Nanobody Mutations Against an Anti-Anti-Sigma Factor

The target is an anti-anti-sigma factor from unclassified Leptospira; the sequence shown may be one domain of it.

Target sequence: MLVEFIQENDHLLISIMDDIMMDNSREFYIEFERIFVDERVSVKTLSLNFGEVRFMDSSGIGAIIKCTNKVKEEGINIIVFNLNKTLYSVFRLSGLQNILETLELDTFRERFPEFKPYLSKYND

Starting nanobody, numbered sequentially along the chain: QVQLVESGGGLAKPGGSLRLSCVATGTIVSINFVGWYRQAPGKDRELVAEILTEDVINYADSVKGRFTISRDDAKNAVYLQMSDLKSEDTAVYYCNIIVFEVGGKTVDEYNYWGQGTRVTVSS

This is the structural model for those sequences.
């Protein structure tokens, strides 16, 4: 499974469990879409946890854009967080942060404390 | 309506060099990511090189130190300089670009591929 998910109230947290690259970007897209199509979830906010992601190529980033565009069309707020330094720099410098709100892990945990139990593996 | 045209492929001997070019045309305001992928006979398509930002440039381990990707945004062009070619580099090479927005709006199709240019390295 390339993604795991948990929902608290109207806030869905999807954790990406591996690198996303050319060879698995289609599987990622299918798994992501299944959560929204099959679950028919009443969601106002989607957060994407990149804590397990070490690397993405442009195909992987493209899959993220495709998934998030579909979610935005439904009026759902999107947050990206827990990027490593390299991916954070890519998101910031490429302009992707202009279309996807990006938070550092500590900021995310302070803003959404209901997810702290599921993020304890990233405690230092 | 974005079109990618690759050129520069062909036959080379081991140790030789080739320079691949890719020009994007159409209604693109700006290109966000650029890359080269390749597909050898009987294998899956794989990343060769990509530019995500000015400071984040990725290469496959098999081509590090031999290939160099570059871009020219004024021409909407992407290049792959291939040096010290090996028979293992024989493949069809595909240009890839990612565009987040066209005319300031999110696009339905943001991932564009060229038709490919063949590189053959043999003695």
């Amino acid at each position: 499974m390339l993604v795991e998910f948990i929902q608290e109230n109207d806030h869905l947290l999807i954790s990406i469990m591996d690198d996303i690259m050319m060879d698995n970007s289609r599987e990622f897209y299918i798994e992501f879409e299944r959560i929204f199509v099959d679950e028919r979830v009443s969601v106002k906010t989607l957060s994407l946890n990149f804590g397990e992601v070490r690397f993405m190529d442009s195909s992987g980033i493209g899959a993220i854009i495709k998934c998030t565009n579909k979610v935005k069309e439904e009026g759902i707020n999107i947050i990206v967080f827990n990027l490593n330094k390299t991916l954070y720099s890519v998101f910031r410098l490429s302009g992707l942060q202009n279309i996807l709100e990006t938070l550092e892990l500590d900021t995310f945990r302070e803003r959404f404390p209901e997810f702290k139990p599921y993020l304890s593996k990233y405690n230092d | 309506q974005v079109q990618l045209v690759e050129s520069g492929g062909g036959l080379a001997k081991p140790g030789g060099s080739l320079r691949l070019s890719c020009v994007a045309t159409g209604t693109i305001v700006s290109i966000n990511f650029v890359g080269w992928y390749r597909q050898a006979p009987g294998k899956d398509r794989e990343l060769v090189a990509e530019i995500l930002t000015e400071d984040v440039i990725n290469y496959a381990d098999s081509v590090k130190g031999r290939f160099t990707i570059s871009r020219d945004d004024a021409k909407n062009a992407v290049y792959l300089q291939m040096s010290d070619l090996k028979s293992e580099d024989t493949a069809v090479y595909y240009c890839n670009i990612i565009v987040f927005e066209v005319g300031g709006k999110t696009v339905d199709e943001y991932n564009y591929w060229g038709q490919g240019t063949r590189v053959t390295v043999s003695s």

Every structure and every verdict on binding below is a computed prediction, and none has been tested by experiment.

The first mutant carried Val107→Ala, in the third CDR loop (CDR3). In the template, the starting nanobody, Val107 only grazed the target's Asn69. The mutation is predicted to be tolerated, with affinity about unchanged, and the template stayed as it was. Ala107 grazed Asn69 just as lightly. With so little contact at stake, trimming the side chain probably had little to disturb.

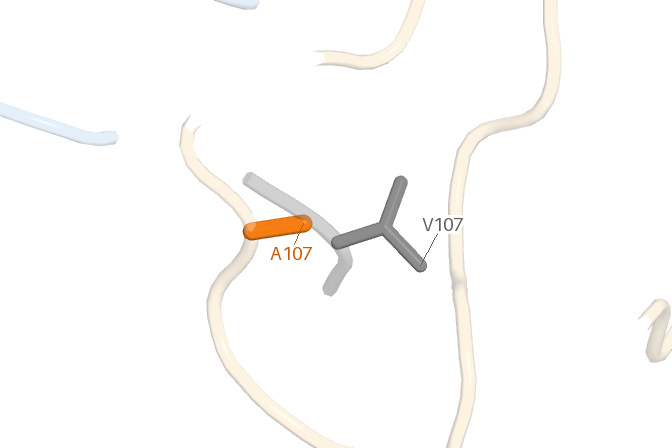
Val107→Ala, with the old side chain gray, the new one orange and the target blue; no target residue is close enough to be drawn. These views use one predicted model apiece and draw its polar contacts as dashes; the description keeps to bonds found in a majority of the models.

Next came Leu52→Thr, in CDR2. Leu52 lay against the target's Ser58, Ile61 and Val90, a largely greasy patch formed by helices. The mutation is predicted to be severely damaging, and the template was kept. The model could no longer place the mutant reliably, so there are no new contacts to read. Threonine is smaller and more polar than leucine, which probably suits Ile61 and Val90 poorly.

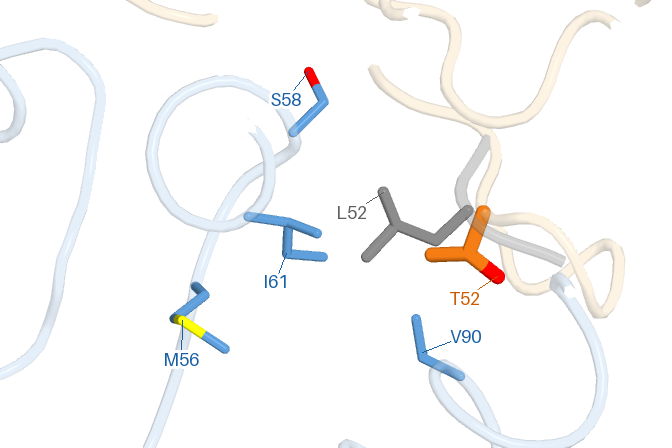
Leu52→Thr, laid onto the earlier design's pose, near the target's Met56, Ser58, Ile61 and Val90.

The third mutant tested Glu50→Tyr, also in CDR2. The Glu50 side chain hydrogen-bonded to both the backbone and the side chain of the target's Ser58, and it packed against Ser58 and Asp57. The mutant came out behind the template in the prediction and was not carried forward. Tyr50 packed on Phe55 instead, and the whole binder shifted on the target. Losing the hydrogen bonds to Ser58 is a likely part of the cost.

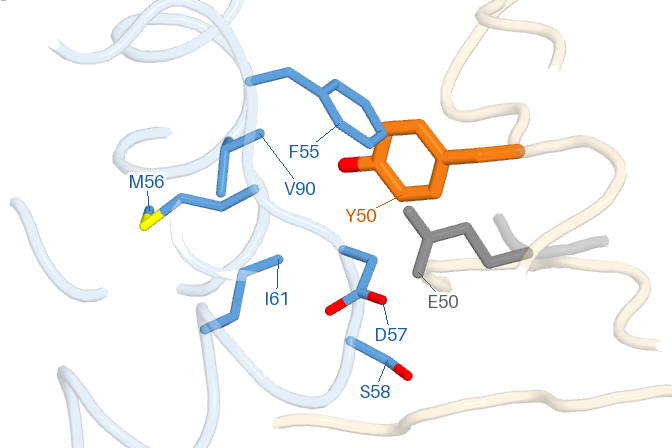
Glu50→Tyr, near the target's Phe55, Met56, Asp57, Ser58, Ile61 and Val90.

Thr53→Gly followed, again in CDR2, where Thr53 packed on the target's Val90 and Leu93. Predicted affinity decreased sharply, and the template did not change. No dependable placement was found for the mutant. Glycine has no side chain to offer these two greasy residues, and it also makes a loop more flexible; either could have contributed.

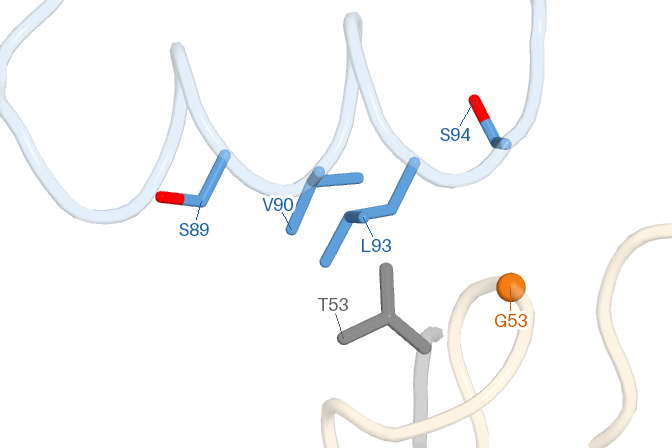
Thr53→Gly, near the target's Ser89, Val90, Leu93 and Ser94.

Another mutant returned to CDR3 with Val107→Thr. As before, Val107 had only a faint contact with Asn69. The prediction put mutant and template about level, so the template was retained. Thr107 made no steady contact with the target. Valine and threonine are close in size, and at a position touching so little, the added polarity seems to have mattered little.

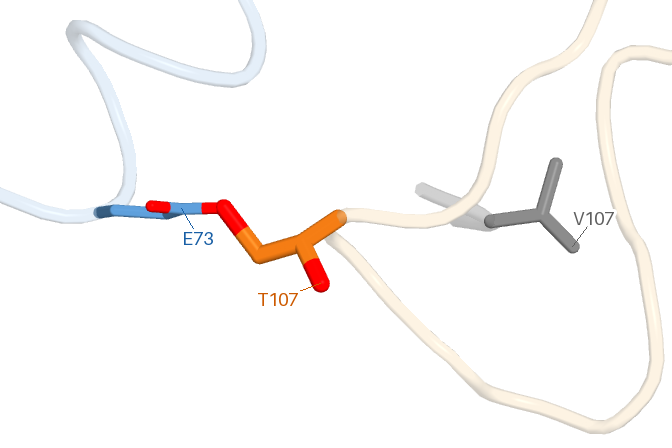
Val107→Thr, with the old binder laid onto the new pose, near the target's Glu73.

In CDR2, Val56→His replaced a small greasy residue that packed on the target's Thr86 and Val90. Predicted affinity increased, and His56 was carried into the template. Histidine kept the packing on Val90 but not on Thr86, and several neighbors loosened: Asn32 lost its hydrogen bond to the backbone of Ser94, Phe33 its contact with Val90, and Leu52 its contact with Ile61. The contacts therefore do not explain the gain.

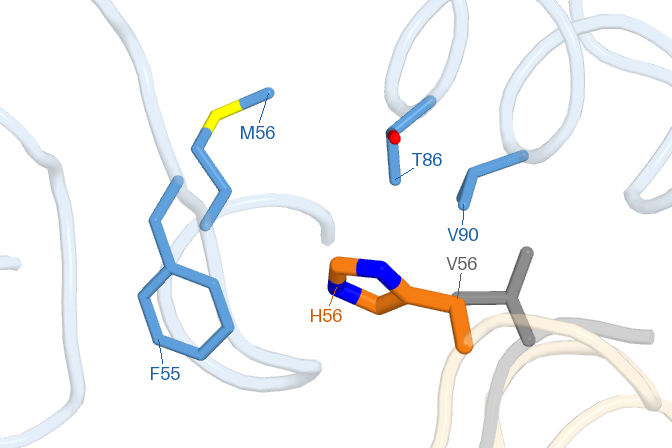
Val56→His, near the target's Phe55, Met56, Thr86 and Val90.

With His56 in place, Phe33→Tyr was tried in CDR1. Phe33 packed on the target's Ser58, Ile61 and Ser94. The mutation is predicted to be badly damaging, and the template kept Phe33. Once more the model gave no reliable placement. Tyrosine is phenylalanine plus a hydroxyl group, so the added polar group is the likely culprit, perhaps because it is poorly accommodated beside Ile61.

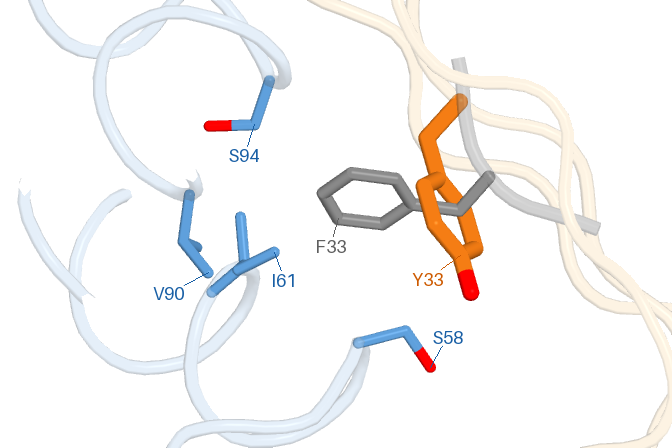
Phe33→Tyr, near the target's Ser58, Ile61, Val90 and Ser94.

The next mutant combined His56→Leu + Val107→Leu. His56 packed on Val90, while Val107 now formed a hydrogen bond to Asn69 through its own backbone. The pair fell far behind the template in the prediction and was dropped. Leu56 only brushed Thr86 and Val90, Leu107 only brushed Asn69, and the backbone hydrogen bond was gone, although the binder's Tyr110 gained packing on Ile65. Weaker contact at both positions fits the result, but the pair cannot show which mutation did more harm.

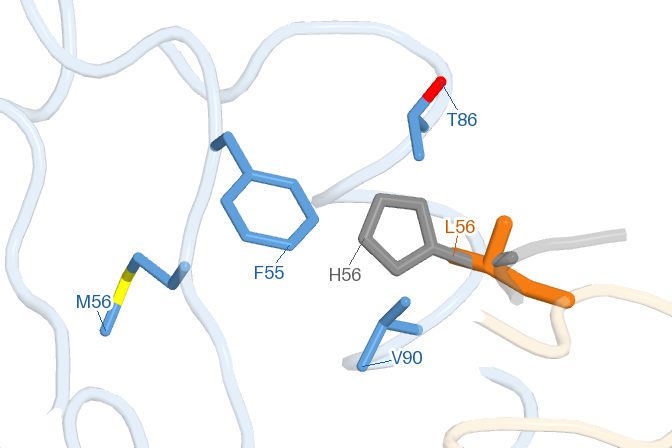
His56→Leu, near the target's Phe55, Met56, Thr86 and Val90.

Glu50→Asp then made a subtler change, keeping the negative charge but shortening the side chain. Glu50 packed on Asp57 and hydrogen-bonded to the side chain and backbone of Ser58. Predicted affinity decreased greatly, and Glu50 stayed in the template. Asp50 kept the hydrogen bonds to Ser58 but lost the packing on Asp57. Nearby, Phe33 let go of Ser94, Leu52 of Ser58 and Thr53 of Leu93. The shorter reach of aspartate may have pulled the surrounding contacts out of register.

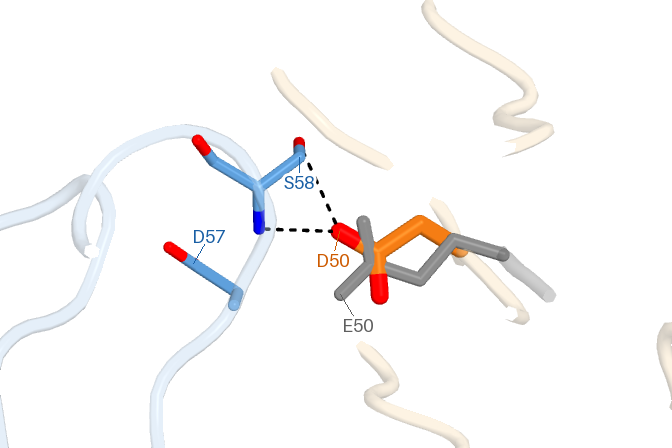
Glu50→Asp, near the target's Asp57 and Ser58.

A double mutant, Phe33→Trp + Glu50→Tyr, changed CDR1 and CDR2 together. Phe33 packed on Ser58, Ile61 and Ser94, and Glu50 held Ser58 and Asp57 as described. The pair is predicted to be strongly damaging, and neither mutation was kept. Trp33 packed on Asp57, Ser58 and Ile61, Tyr50 moved to Phe55, and the pose shifted, with His56 losing Val90. Glu50→Tyr alone had already come out behind in the earlier template, so it probably contributed here; the effect of Trp33 remains unknown.

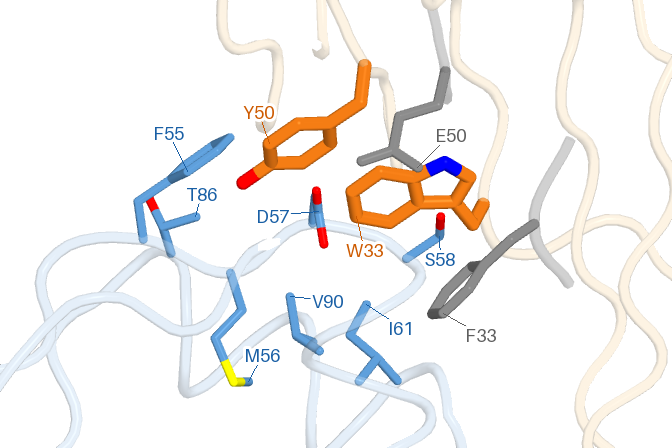
Phe33→Trp + Glu50→Tyr, near the target's Phe55, Met56, Asp57, Ser58, Ile61, Thr86 and Val90.

Thr53→Ile enlarged the residue that earlier had been cut to glycine. In the current template Thr53 packed on Leu93. The mutant came out behind, and threonine was retained. Yet Ile53 touched more of the target, packing on Val90, Leu93 and Ser94. The contacts do not account for the loss; one possibility is that the extra bulk fits the site less comfortably.

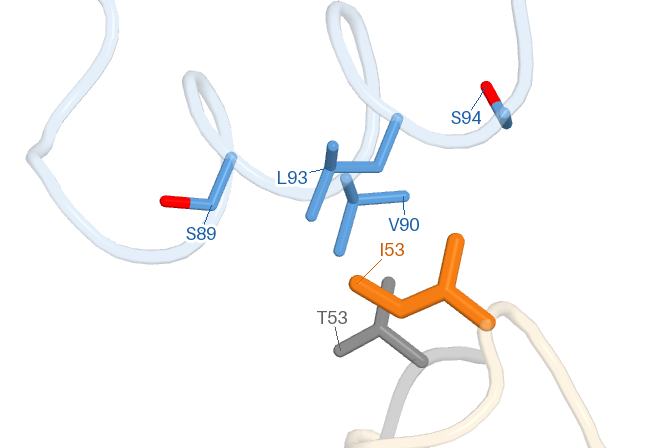
Thr53→Ile, near the target's Ser89, Val90, Leu93 and Ser94.

Toward the end of CDR2, Asn58→Ile replaced a polar residue that packed on the target's Phe55. The mutation is predicted to be damaging, so the template kept Asn58. Ile58 left Phe55 and packed on Asp57. A bulky greasy side chain gains little from lying against a charged one, which may explain the drop.

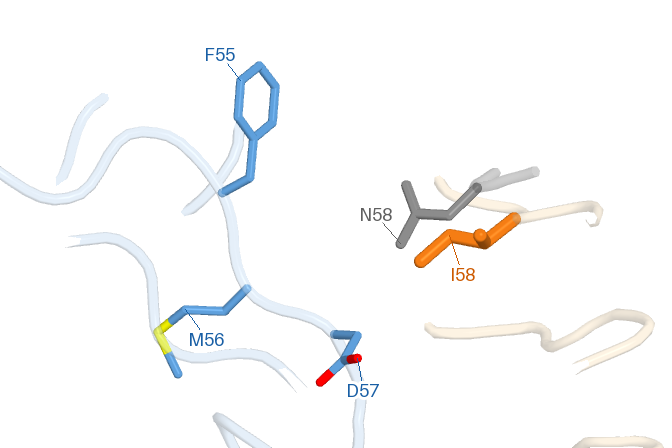
Asn58→Ile, near the target's Phe55, Met56 and Asp57.

Phe100→Leu, in CDR3, altered a residue that packed on the target's Ile65 and Ser94. This mutant came out ahead in the prediction, and Leu100 joined the template. Leucine preserved both contacts. Elsewhere, Phe33 packed on Val90 again, and Asn58 exchanged its packing on Phe55 for a side-chain hydrogen bond to the backbone of Met56. Leucine is smaller than phenylalanine but still greasy, so it may satisfy Ile65 with less crowding.

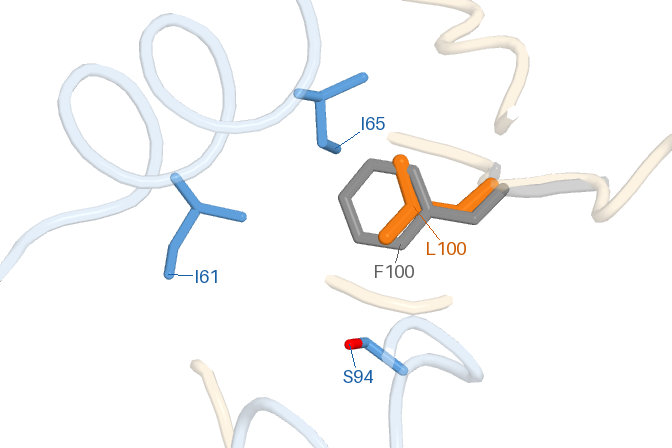
Phe100→Leu, near the target's Ile61, Ile65 and Ser94.

Lys105→Asn changed another CDR3 residue, one that lightly touched the target's Lys72 and Ile99. Predicted affinity increased, and Asn105 was carried forward. It packed on Lys72, and the binder's Val102 gained contact with Ile99. Lysines are both positively charged and repel each other, so a neutral side chain is probably a better neighbor for Lys72.

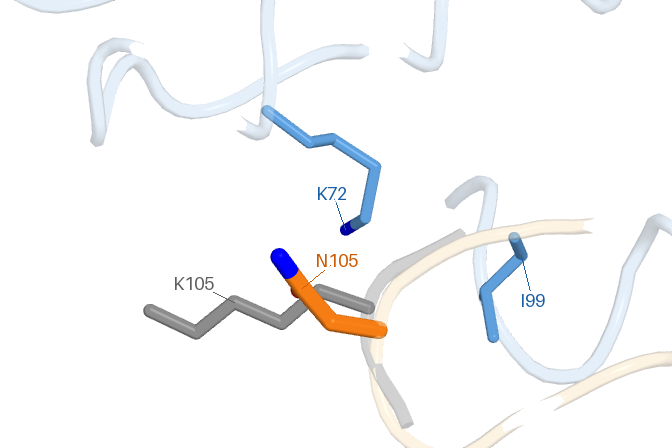
Lys105→Asn, near the target's Lys72 and Ile99.

In CDR1, Asn32→Ser shortened a side chain that by now only skimmed the target's Ser94. The mutation is predicted to be tolerated, with no real change in affinity, and the template kept asparagine. Ser32 had no steady contact with the target. The little that was lost seems to have counted for little.

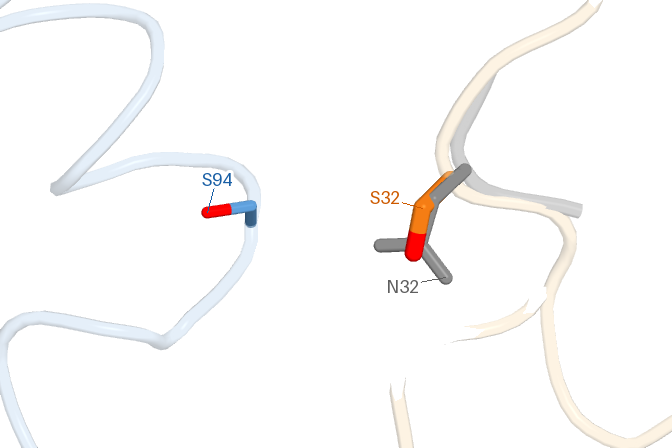
Asn32→Ser, near the target's Ser94.

Asn58→Pro + Thr106→Ser were introduced together. Asn58 hydrogen-bonded to the backbone of Met56, and Thr106, in CDR3, packed on Asn69. The pair is predicted to be advantageous, and both mutations entered the template. Contact nonetheless thinned: Pro58 only grazed Met56, Ser106 only grazed Asn69 and Ile99, and Phe33 lost Ser94. The contacts do not explain the gain, nor can it be assigned to either mutation.

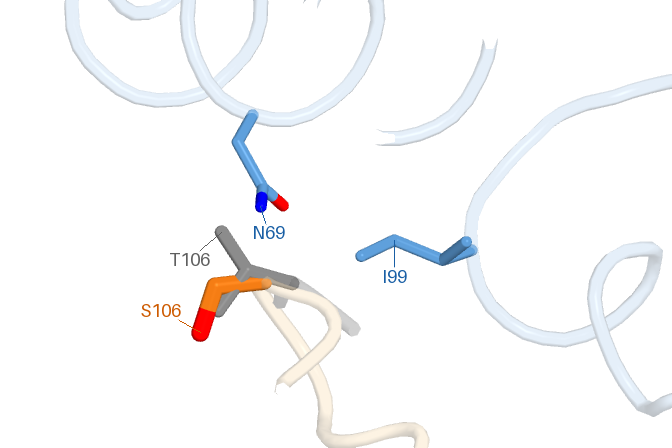
Thr106→Ser, near the target's Asn69 and Ile99.

The mutant His56→Ile + Val102→Ser altered CDR2 and CDR3. His56 now hydrogen-bonded through its side chain to the backbone of Met56 and packed on Thr86 and Val90; Val102 packed on Gly95 and Ile99. Predicted affinity decreased, and the template was unchanged. Ile56 kept only Thr86, while Ser102 traded its packing for a hydrogen bond to Asn98. Isoleucine's side chain cannot hydrogen-bond, so losing the link to Met56 may have hurt, but the share of each mutation is unresolved.

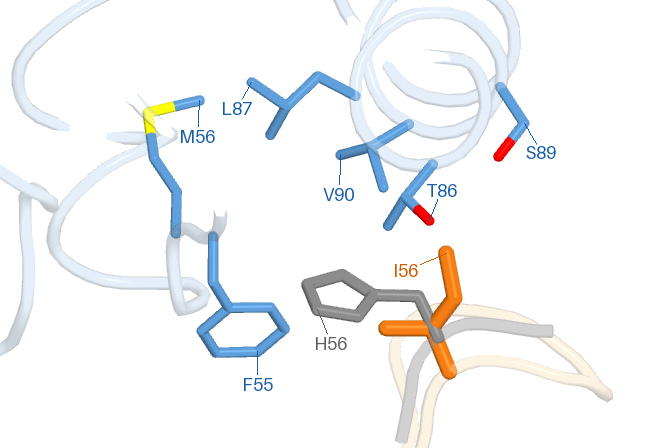
His56→Ile, near the target's Phe55, Met56, Thr86, Leu87, Ser89 and Val90.

His56→Val + Leu100→Phe restored the starting residues at both positions. His56 made the contacts just described, and Leu100 packed on Ile65. The double mutant came out behind, and the template kept His56 and Leu100. Val56 packed on Phe55, Thr86 and Val90 but lost the hydrogen bond to Met56; Phe100 packed on Ile65 and Ser94. More packing did not bring a better prediction. The result agrees with the earlier gains from His56 and Leu100 made singly, though it cannot apportion the loss.

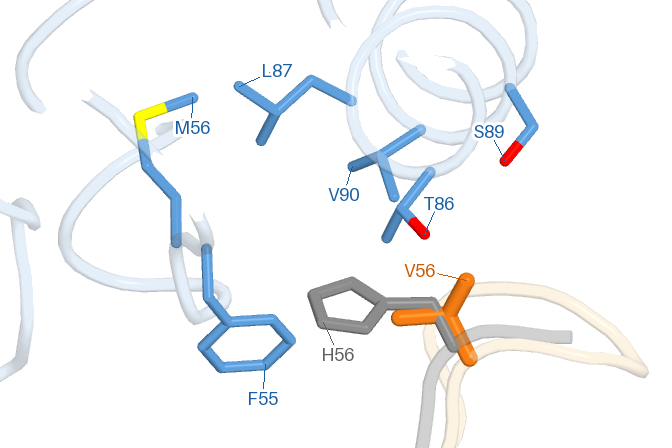
His56→Val, near the target's Phe55, Met56, Thr86, Leu87, Ser89 and Val90.

The best design overall was therefore the template carrying Val56→His + Phe100→Leu + Lys105→Asn + Asn58→Pro + Thr106→Ser, predicted to bind far better than the starting nanobody.

Final nanobody: QVQLVESGGGLAKPGGSLRLSCVATGTIVSINFVGWYRQAPGKDRELVAEILTEDHIPYADSVKGRFTISRDDAKNAVYLQMSDLKSEDTAVYYCNIIVLEVGGNSVDEYNYWGQGTRVTVSS

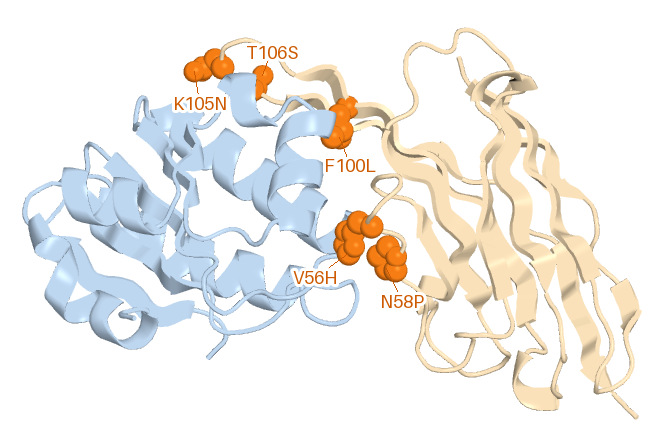
The whole final complex, with the target pale blue, the binder pale orange and the side chains that differ from the start as orange spheres.

What the predictions favor is a greasy center with a few well-placed polar contacts. Phe33 and Leu52 cover the target's helical patch around Ser58, Ile61 and Val90; adding a hydroxyl at 33 or replacing Leu52 with threonine is best avoided. Position 50 wants glutamate, long enough to pack on Asp57 while hydrogen-bonding to Ser58: neither aspartate nor tyrosine matched it. Position 53, facing Val90 and Leu93, favors threonine over both glycine and isoleucine.

At position 56, histidine improved on valine, and the greasy replacements tried later all came out behind, though always alongside a second mutation. Position 100 favors leucine over the bulkier phenylalanine against Ile65. Near Lys72, a neutral asparagine at 105 is preferred to another positive charge. Isoleucine at 58 is disfavored, while proline there is supported only together with Ser106. Positions 32 and 107 tolerate small changes, although Leu107 appeared only in a losing pair. Finally, more contact is not always better: several mutants gained packing and still fell behind.